Designing a nanobody against Cas2

The target is the CRISPR-associated endoribonuclease Cas2 from a Lentisphaerota bacterium.

Target sequence: MMVVECLAVYDIADPKRLRLVARIMESFGIRVQKSVFECHLPQSALKRMLSCVQGVMDAEVDSLRVYPLPANSRAQQIILGCGEIPAFPPAFVI

Starting nanobody, numbered sequentially along the chain: QVKLQESGGGLVQPGESLTLSCAVSVRVSSLLGVGWYRQAPGKQREMVASIYKNGSTDYLDSVKGRFTVSRDNTKNTVKLQMNSLKPEDTAIYYCNALRFSDDSLKHYWGQGTQVTVSS

Here is the predicted structure of the unmutated complex.
């Protein structure tokens, strides 16, 4: 099964919609910043994630962007401050 | 909290068609996703066809072109049109709904309806 690695970045204007989008994203990825998730998903799961977010967001004032990550991006991450590299290595193998 | 009732299953010959229907106890338009899963004996439950709030659809590769999922917001139903049925389509088919409940994203399931395609 081919896995898509990506960053999902969103800006949601309404507090309720923001909370609901975050709950969707928590089912699909790992939070790395307040509104940034790293995802490692089959293409079908990515499509499902995007469809669910679109069902909650207001297209006039909200946005979601998805940036595909090159191979080996995790090994090349640079983190400053209090963050950690997402704990995908054990879950990745599953 | 969301009740789903499947109907339309049965025994058919290869190449025949069936239409599954699912009655939904809440407005279908309020669901983030709704669709059909199946489980054959000894196998894992798998997504067959889903339709999402934004209207997009997703299908299991082996059923693309043969199965069509649809929803009727007026009748509060979800349907699966199954054409060109094969013995490998034999399974229990479950209606599934995806919805927020108290800010938690939850799946809801029907009891299932048996589809048997004679070998």
């Amino acid at each position: 099964m081919m896995v898509v690695e990506c960053l999902a970045v969103y800006d949601i204007a309404d507090p309720k919609r923001l909370r609901l989008v975050a709950r969707i994203m928590e089912s699909f990825g790992i939070r790395v910043q307040k509104s940034v998730f790293e995802c490692h998903l089959p293409q079908s799961a990515l499509k499902r994630m995007l469809s669910c977010v679109q069902g909650v967001m207001d297209a006039e004032v909200d946005s979601l962007r998805v940036y595909p990550l090159p191979a080996n991006s995790r090994a090349q991450q640079i983190i400053l401050g209090c963050g950690e590299i997402p704990a995908f290595p054990p879950a990745f193998v599953i | 909290q969301v009740k789903l009732q499947e109907s339309g299953g049965g025994l058919v010959q290869p190449g025949e068609s069936l239409t599954l229907s699912c009655a939904v106890s809440v407005r279908v338009s309020s669901l983030l996703g709704v669709g059909w899963y199946r489980q054959a004996p000894g196998k894992q439950r798998e997504m067959v066809a889903s339709i999402y709030k934004n209207g997009s659809t997703d299908y299991l590769d082996s059923v693309k072109g043969r199965f069509t999922v649809s929803r009727d917001n007026t009748k509060n139903t979800v349907k699966l049109q199954m054409n060109s049925l094969k013995p490998e389509d034999t399974a229990i088919y479950y209606c599934n709904a995806l919805r927020f409940s108290d800010d938690s994203l939850k799946h809801y399931w029907g009891q299932g309806t048996q589809v048997t395609v004679s070998s």

All structures and binding effects described here are computed predictions rather than experimental measurements.

The first candidate makes the substitution S56→N in the binder's CDR2, where serine hydrogen-bonds to target S51. The predicted verdict is essentially unchanged binding, so the starting design stays. Asparagine only grazes target S51 and Q54, which suggests that the serine's bond is dispensable here.

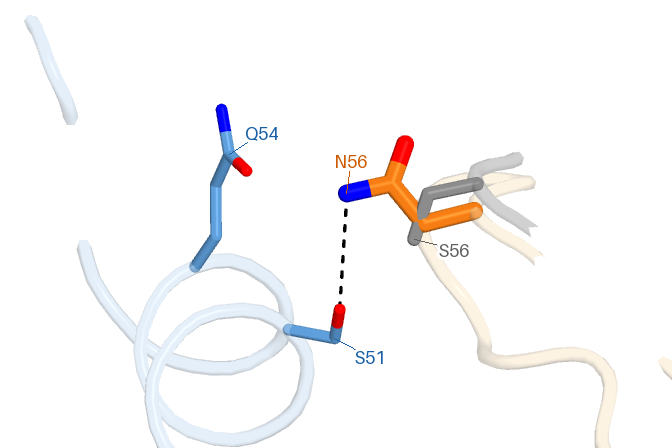
S56→N beside target S51 and Q54, with the old side chain gray, the new one orange and target residues blue. Only one of the repeated predictions is pictured each time, with dashes for its possible hydrogen bonds; only those that persist from model to model count as bonds in the text.

Binder L105, in CDR3, rests against target I24, and the next candidate tries L105→H. Its predicted affinity decreases sharply, and it is set aside. No reliable bound arrangement emerges. A polar ring is probably a poor partner for the hydrocarbon side chain of isoleucine.

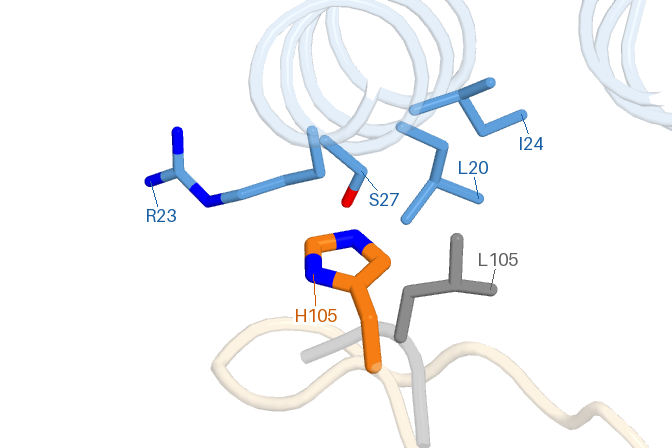
L105→H laid onto the earlier pose, near target L20, R23, I24 and S27.

K53→H replaces a CDR2 lysine that lies against target G55. In silico, affinity falls far below that of the best design so far, again without a trustworthy pose. A flexible lysine may lie along the helix at this glycine in a way that a rigid ring cannot.

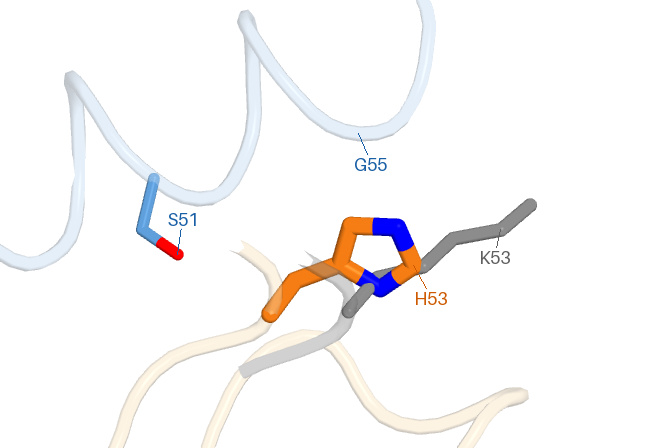
K53→H with target S51 and G55.

Its neighbor, binder N54, contacts target S51 and Q54 and hydrogen-bonds to the latter. The predicted verdict on N54→L is improved binding, making this the best design so far. Leucine gives up the hydrogen bond but still leans on Q54. Elsewhere, binder Y37 gains a hydrogen bond to target R48, binder L98 meets the same arginine, and binder D58 reaches target K47. The benefit may come partly from this resettling of the interface.

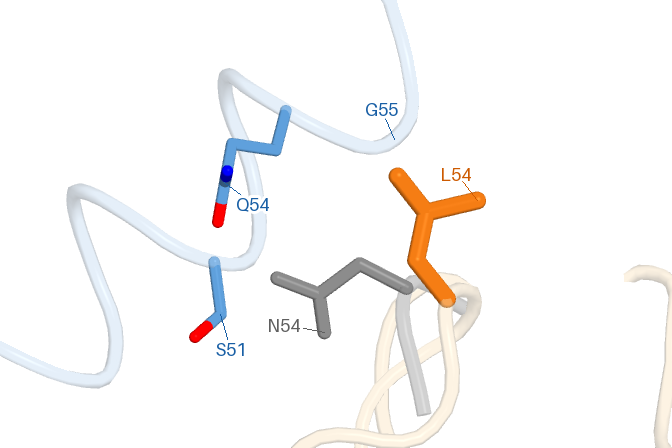
N54→L with target S51, Q54 and G55.

The next candidate combines L54→V, S56→N and D103→E. Beforehand, binder L54 touches target Q54, S56 hydrogen-bonds to target S51, and D103 in CDR3 has a salt bridge to target R19 and a backbone hydrogen bond to target R23. Predicted affinity increases, and all three substitutions are carried forward. Valine keeps the Q54 contact, and asparagine now holds the bond to S51. Glutamate keeps the backbone bond, lies along R23 and moves its salt bridge there, while binder F100 also meets R23. The longer acid plausibly suits that arginine, but no single substitution can take the credit.

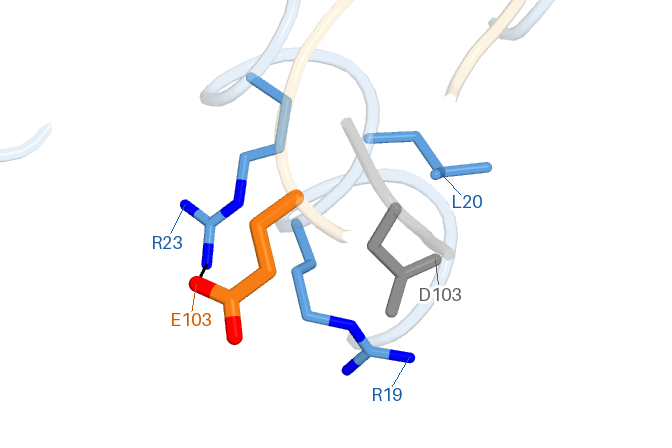
D103→E with target R19, L20 and R23.

V34→L in CDR1, V54→L and K106→I in CDR3 come together. Of the old residues, only V54 has a steady partner, target Q54. Computed affinity declines relative to the best design so far, and the set is dropped. L54 still touches Q54, and the other two remain out of contact. Binder L98 loses target R48, while binder L32 gains target I24 and binder E103 gains target R19 and L20. These mixed shifts do not identify a cause.

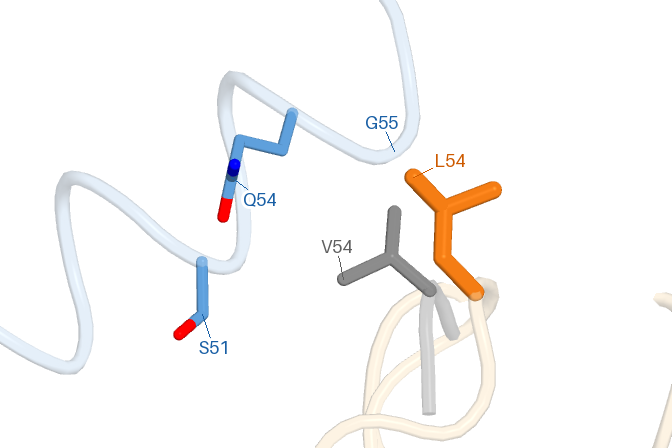
V54→L with target S51, Q54 and G55.

Another candidate carries L32→S, Y52→T and N56→V. Binder L32, in CDR1, sits against target G55; Y52, in CDR2, lies against target R48 and S51; and N56 hydrogen-bonds to S51. The predicted verdict is greatly reduced binding, and none is kept. The complex cannot be modelled with confidence. Shrinking two large side chains while removing a hydrogen-bonding group probably strips away too much, though the effects cannot be separated.

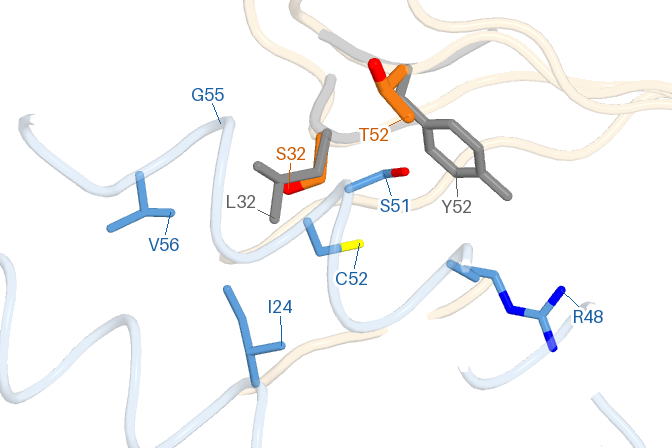
L32→S and Y52→T laid onto the earlier pose, near target I24, R48, S51, C52, G55 and V56.

L98→G removes a CDR3 side chain that contacts target R48 and C52. The variant's predicted affinity drops steeply, so leucine stays. No dependable pose is found. Glycine would leave a gap beside the arginine's hydrocarbon stem and could also loosen the base of the loop.

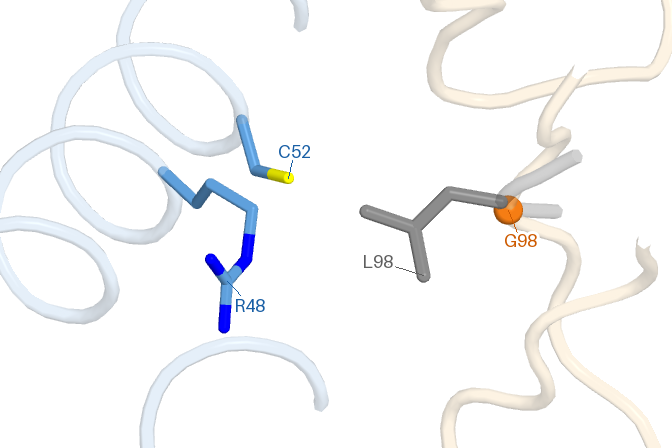
L98→G with target R48 and C52.

L98→Y is tried with S104→T and L105→N, all in CDR3. Binder L98 meets target R48 and C52, S104 brushes target R23, and L105 covers target I24. In silico, affinity ends up far below the best design so far, and the candidate is discarded. Its placement is uncertain. Tyrosine may be too bulky, and asparagine, like histidine earlier, puts a polar group by I24; either could be responsible.

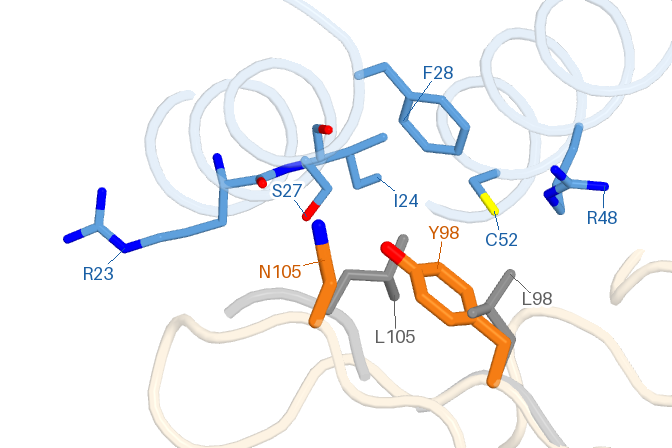
L105→N and L98→Y laid onto the earlier pose, near target R23, I24, S27, F28, R48 and C52.

S101→D changes a CDR3 serine with no steady target contact. The predicted verdict is reduced binding, so serine remains. Aspartate finds no partner either. Binder L98 loses target R48, binder L32 gains target I24, and binder E103 gains target R19 and L20. The cost seems indirect, perhaps arising from the shape of the loop.

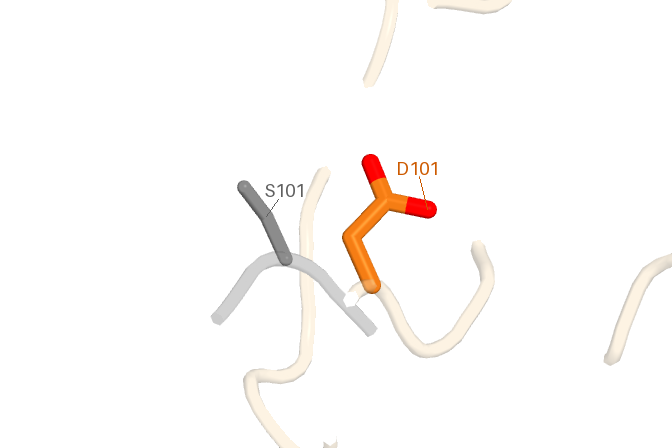
S101→D, with no target residue close enough to draw.

G33→A adds a methyl group at a CDR1 position that has no lasting contact with the target. Predicted affinity is maintained, and the substitution is not adopted. Alanine just reaches target R48. Binder S50 gains a hydrogen bond to that arginine as L98 loses touch with it, and binder L32 and Y52 gain target I24 and C52, respectively. Gains and losses appear to cancel.

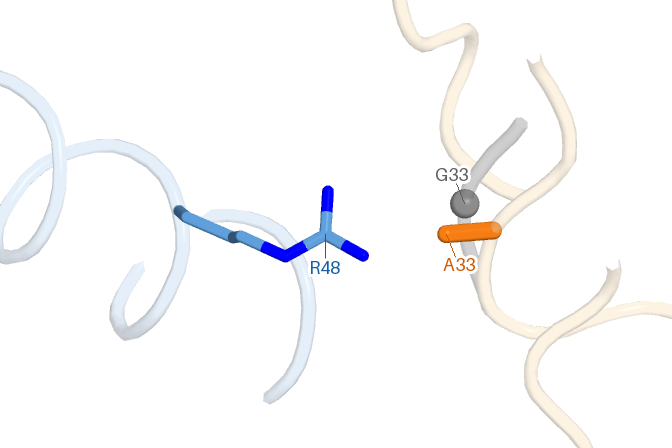
G33→A with target R48.

S30→T also alters a CDR1 residue without a steady partner. Computed affinity is on par with the best design so far, which stays in place. Threonine likewise stays clear of the target, so its extra methyl presumably has little to act on.

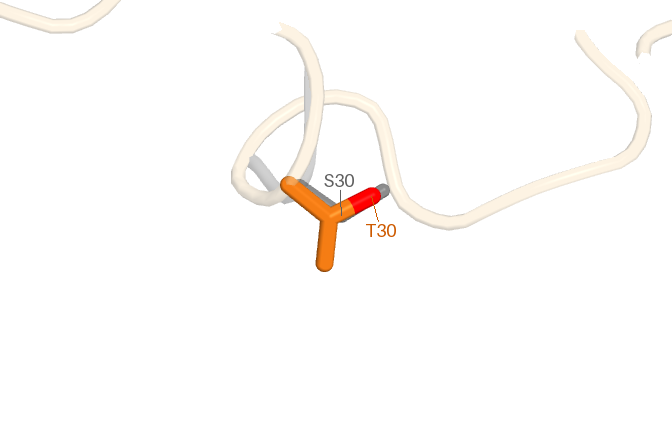
S30→T, with no target residue close enough to draw.

Binder F100, in CDR3, contacts target L20, R23, I24 and V56. The predicted verdict on F100→L is improved binding, and this becomes the best design so far. Leucine keeps only L20 and I24, but binder L32 now reaches target I24 and V56. The smaller side chain probably lets the two leucines share this hydrophobic patch more snugly than the aromatic ring allowed.

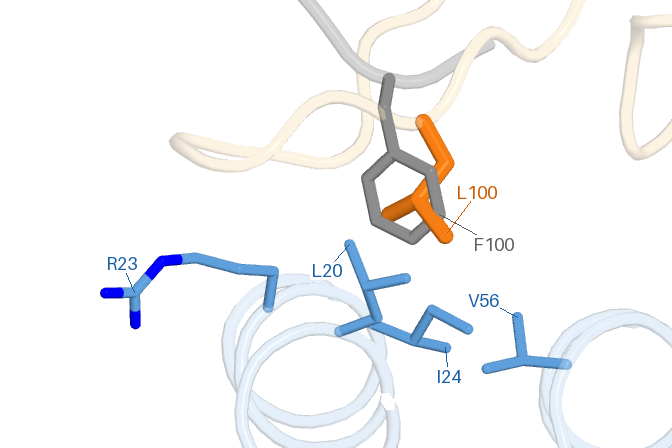
F100→L with target L20, R23, I24 and V56.

In this design, binder E103 holds target R23 through a backbone hydrogen bond. With E103→Y, predicted affinity holds about level, and glutamate is retained. Tyrosine makes the same bond. A main-chain interaction can survive a very different side chain, so the negative charge seems unnecessary at this stage.

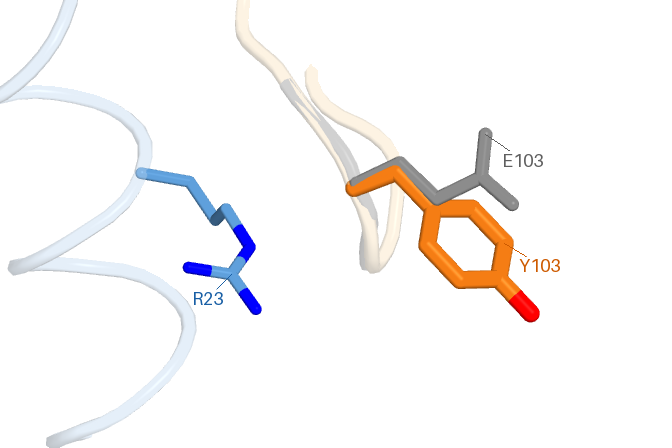
E103→Y with target R23.

Binder S101 now lightly touches target L20 and R23, and the next candidate tries S101→Y. In silico, affinity declines relative to the best design so far, so it is passed over. Tyrosine makes no steady contact. Binder D102 loses its backbone hydrogen bond to target R23, and binder L105 loses both target I24 and its backbone bond to target S27. As with aspartate, replacing this serine may disturb how CDR3 presents its other residues.

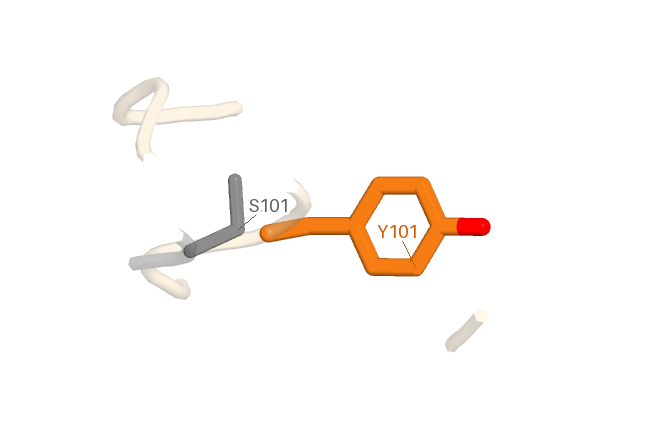
S101→Y, with no target residue close enough to draw.

L32→I, Y52→Q and D58→E are made together. Binder L32 spans target I24, C52, G55 and V56; Y52 lies against target R48 and S51; and D58, in CDR2, forms a salt bridge with target K47. The predicted verdict is much weaker binding, and the set is rejected. No convincing pose results. Two of the substitutions preserve chemical character, so suspicion falls on the lost ring, although altered branching or reach could also matter.

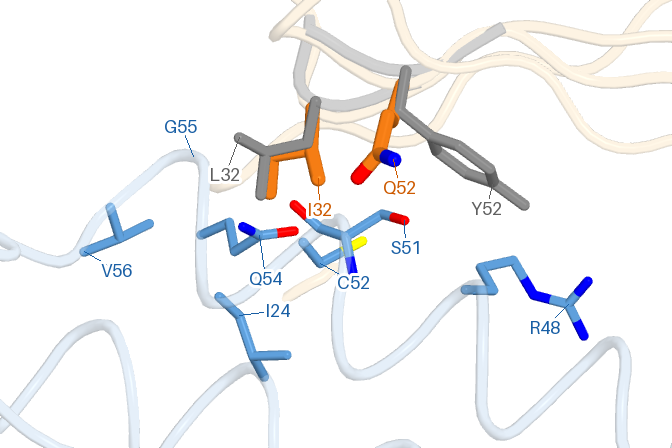
L32→I and Y52→Q laid onto the earlier pose, near target I24, R48, S51, C52, Q54, G55 and V56.

The next candidate has V54→A, D58→G and S101→R. Binder V54 touches target Q54, D58 pairs with target K47, and S101 skims target L20 and R23. Predicted affinity decreases greatly, and nothing is carried forward. Alanine settles against target G55 with a backbone-to-backbone hydrogen bond, while the glycine and arginine lack steady partners. Binder N56 gains target Q54 and a bond to the backbone of S51. Binder Y52 trades target R48 for C52, and binder L32 loses target G55 and V56. The binder seems to shift, with its new contacts failing to repay the lost salt bridge and packing.

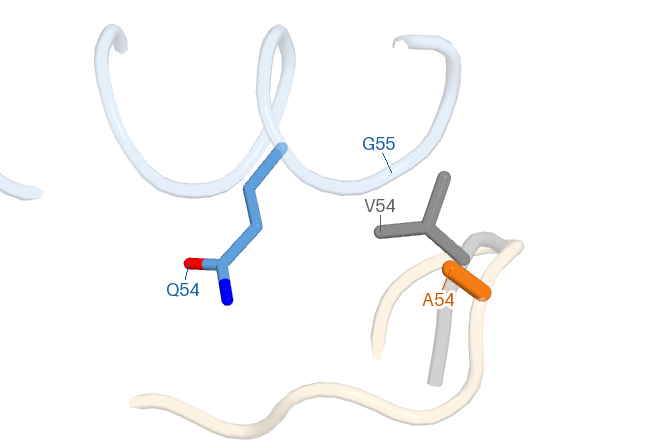
V54→A with target Q54 and G55, the old binder laid onto the new pose.

Y52→Q is now tested alone, replacing the ring that lies against target R48 and S51. Computed affinity falls far below the best design so far, so tyrosine stays. Glutamine keeps only S51. Binder Y37 and L98 also lose target R48, and binder D58 loses its packing against target K47. The ring apparently helps seat this whole side of the interface, and its removal could suffice to explain the earlier drop with L32→I and D58→E.

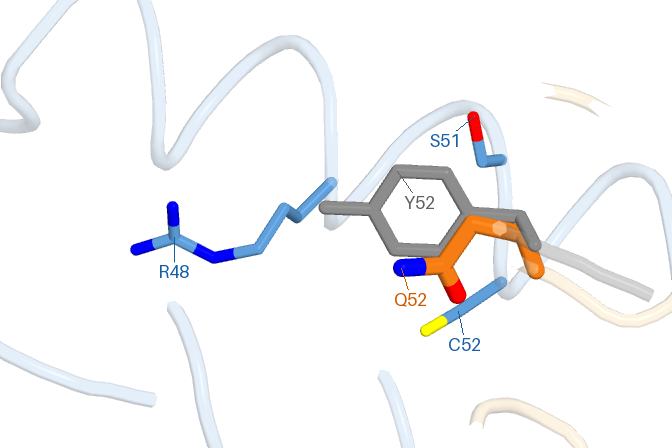
Y52→Q with target R48, S51 and C52.

Y52→D puts a short acid in place of that same ring beside target R48 and S51. The predicted verdict is greatly reduced binding, and it is not kept. Aspartate touches and hydrogen-bonds to S51 but does not pair with R48. Binder N56 switches its bond from target S51 to Q54, binder K53 gains target G55, and binder D102 gains a salt bridge to target R19, while L105 loses its backbone bond to target S27. An opposite charge seems no substitute for a broad ring against this arginine.

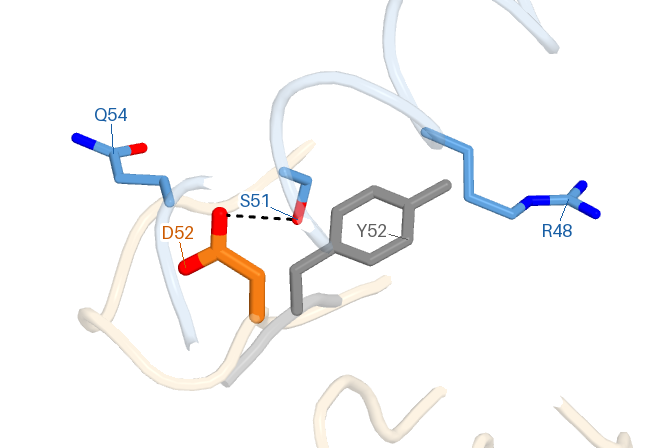
Y52→D with target R48, S51 and Q54.

The best design overall carries N54→V, S56→N, F100→L and D103→E. It is predicted to bind far better than the starting nanobody, with a confidently modelled interface.

Final sequence: QVKLQESGGGLVQPGESLTLSCAVSVRVSSLLGVGWYRQAPGKQREMVASIYKVGNTDYLDSVKGRFTVSRDNTKNTVKLQMNSLKPEDTAIYYCNALRLSDESLKHYWGQGTQVTVSS

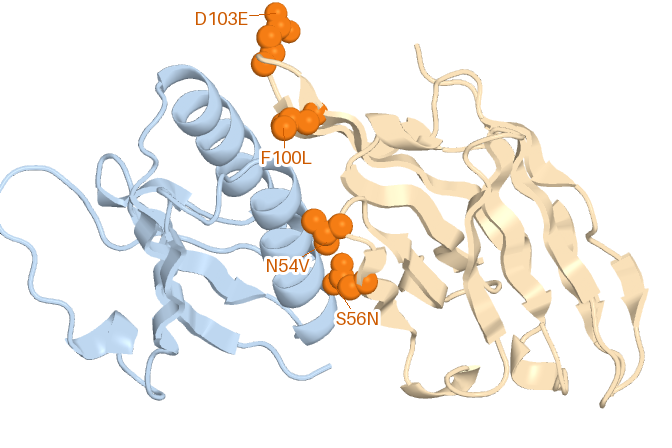
The final complex, with the target pale blue, the binder pale orange and side chains that differ from the start as orange spheres.

On the target's helical surface formed by L20, I24, F28, C52, G55 and V56, the predictions favor aliphatic side chains, supplied by binder L32, L100 and L105. Leucine is preferred to phenylalanine at binder position 100. Around target R48, they favor the ring of binder Y52, supported by L98 and a hydrogen bond from framework Y37. Nearby, the favored design sets binder D58 against target K47, N56 against target S51 and a nonpolar V54 against target Q54.

Binder positions 102, 103 and 105 add backbone hydrogen bonds to target R23 and S27, and position 103 accepts either glutamate or tyrosine. The predictions favor keeping lysine at binder position 53 and serine at 101, even though neither has a firm contact in the final interface. They argue against polar residues at 105, glycine at 98, and smaller polar or acidic replacements for the tyrosine at 52.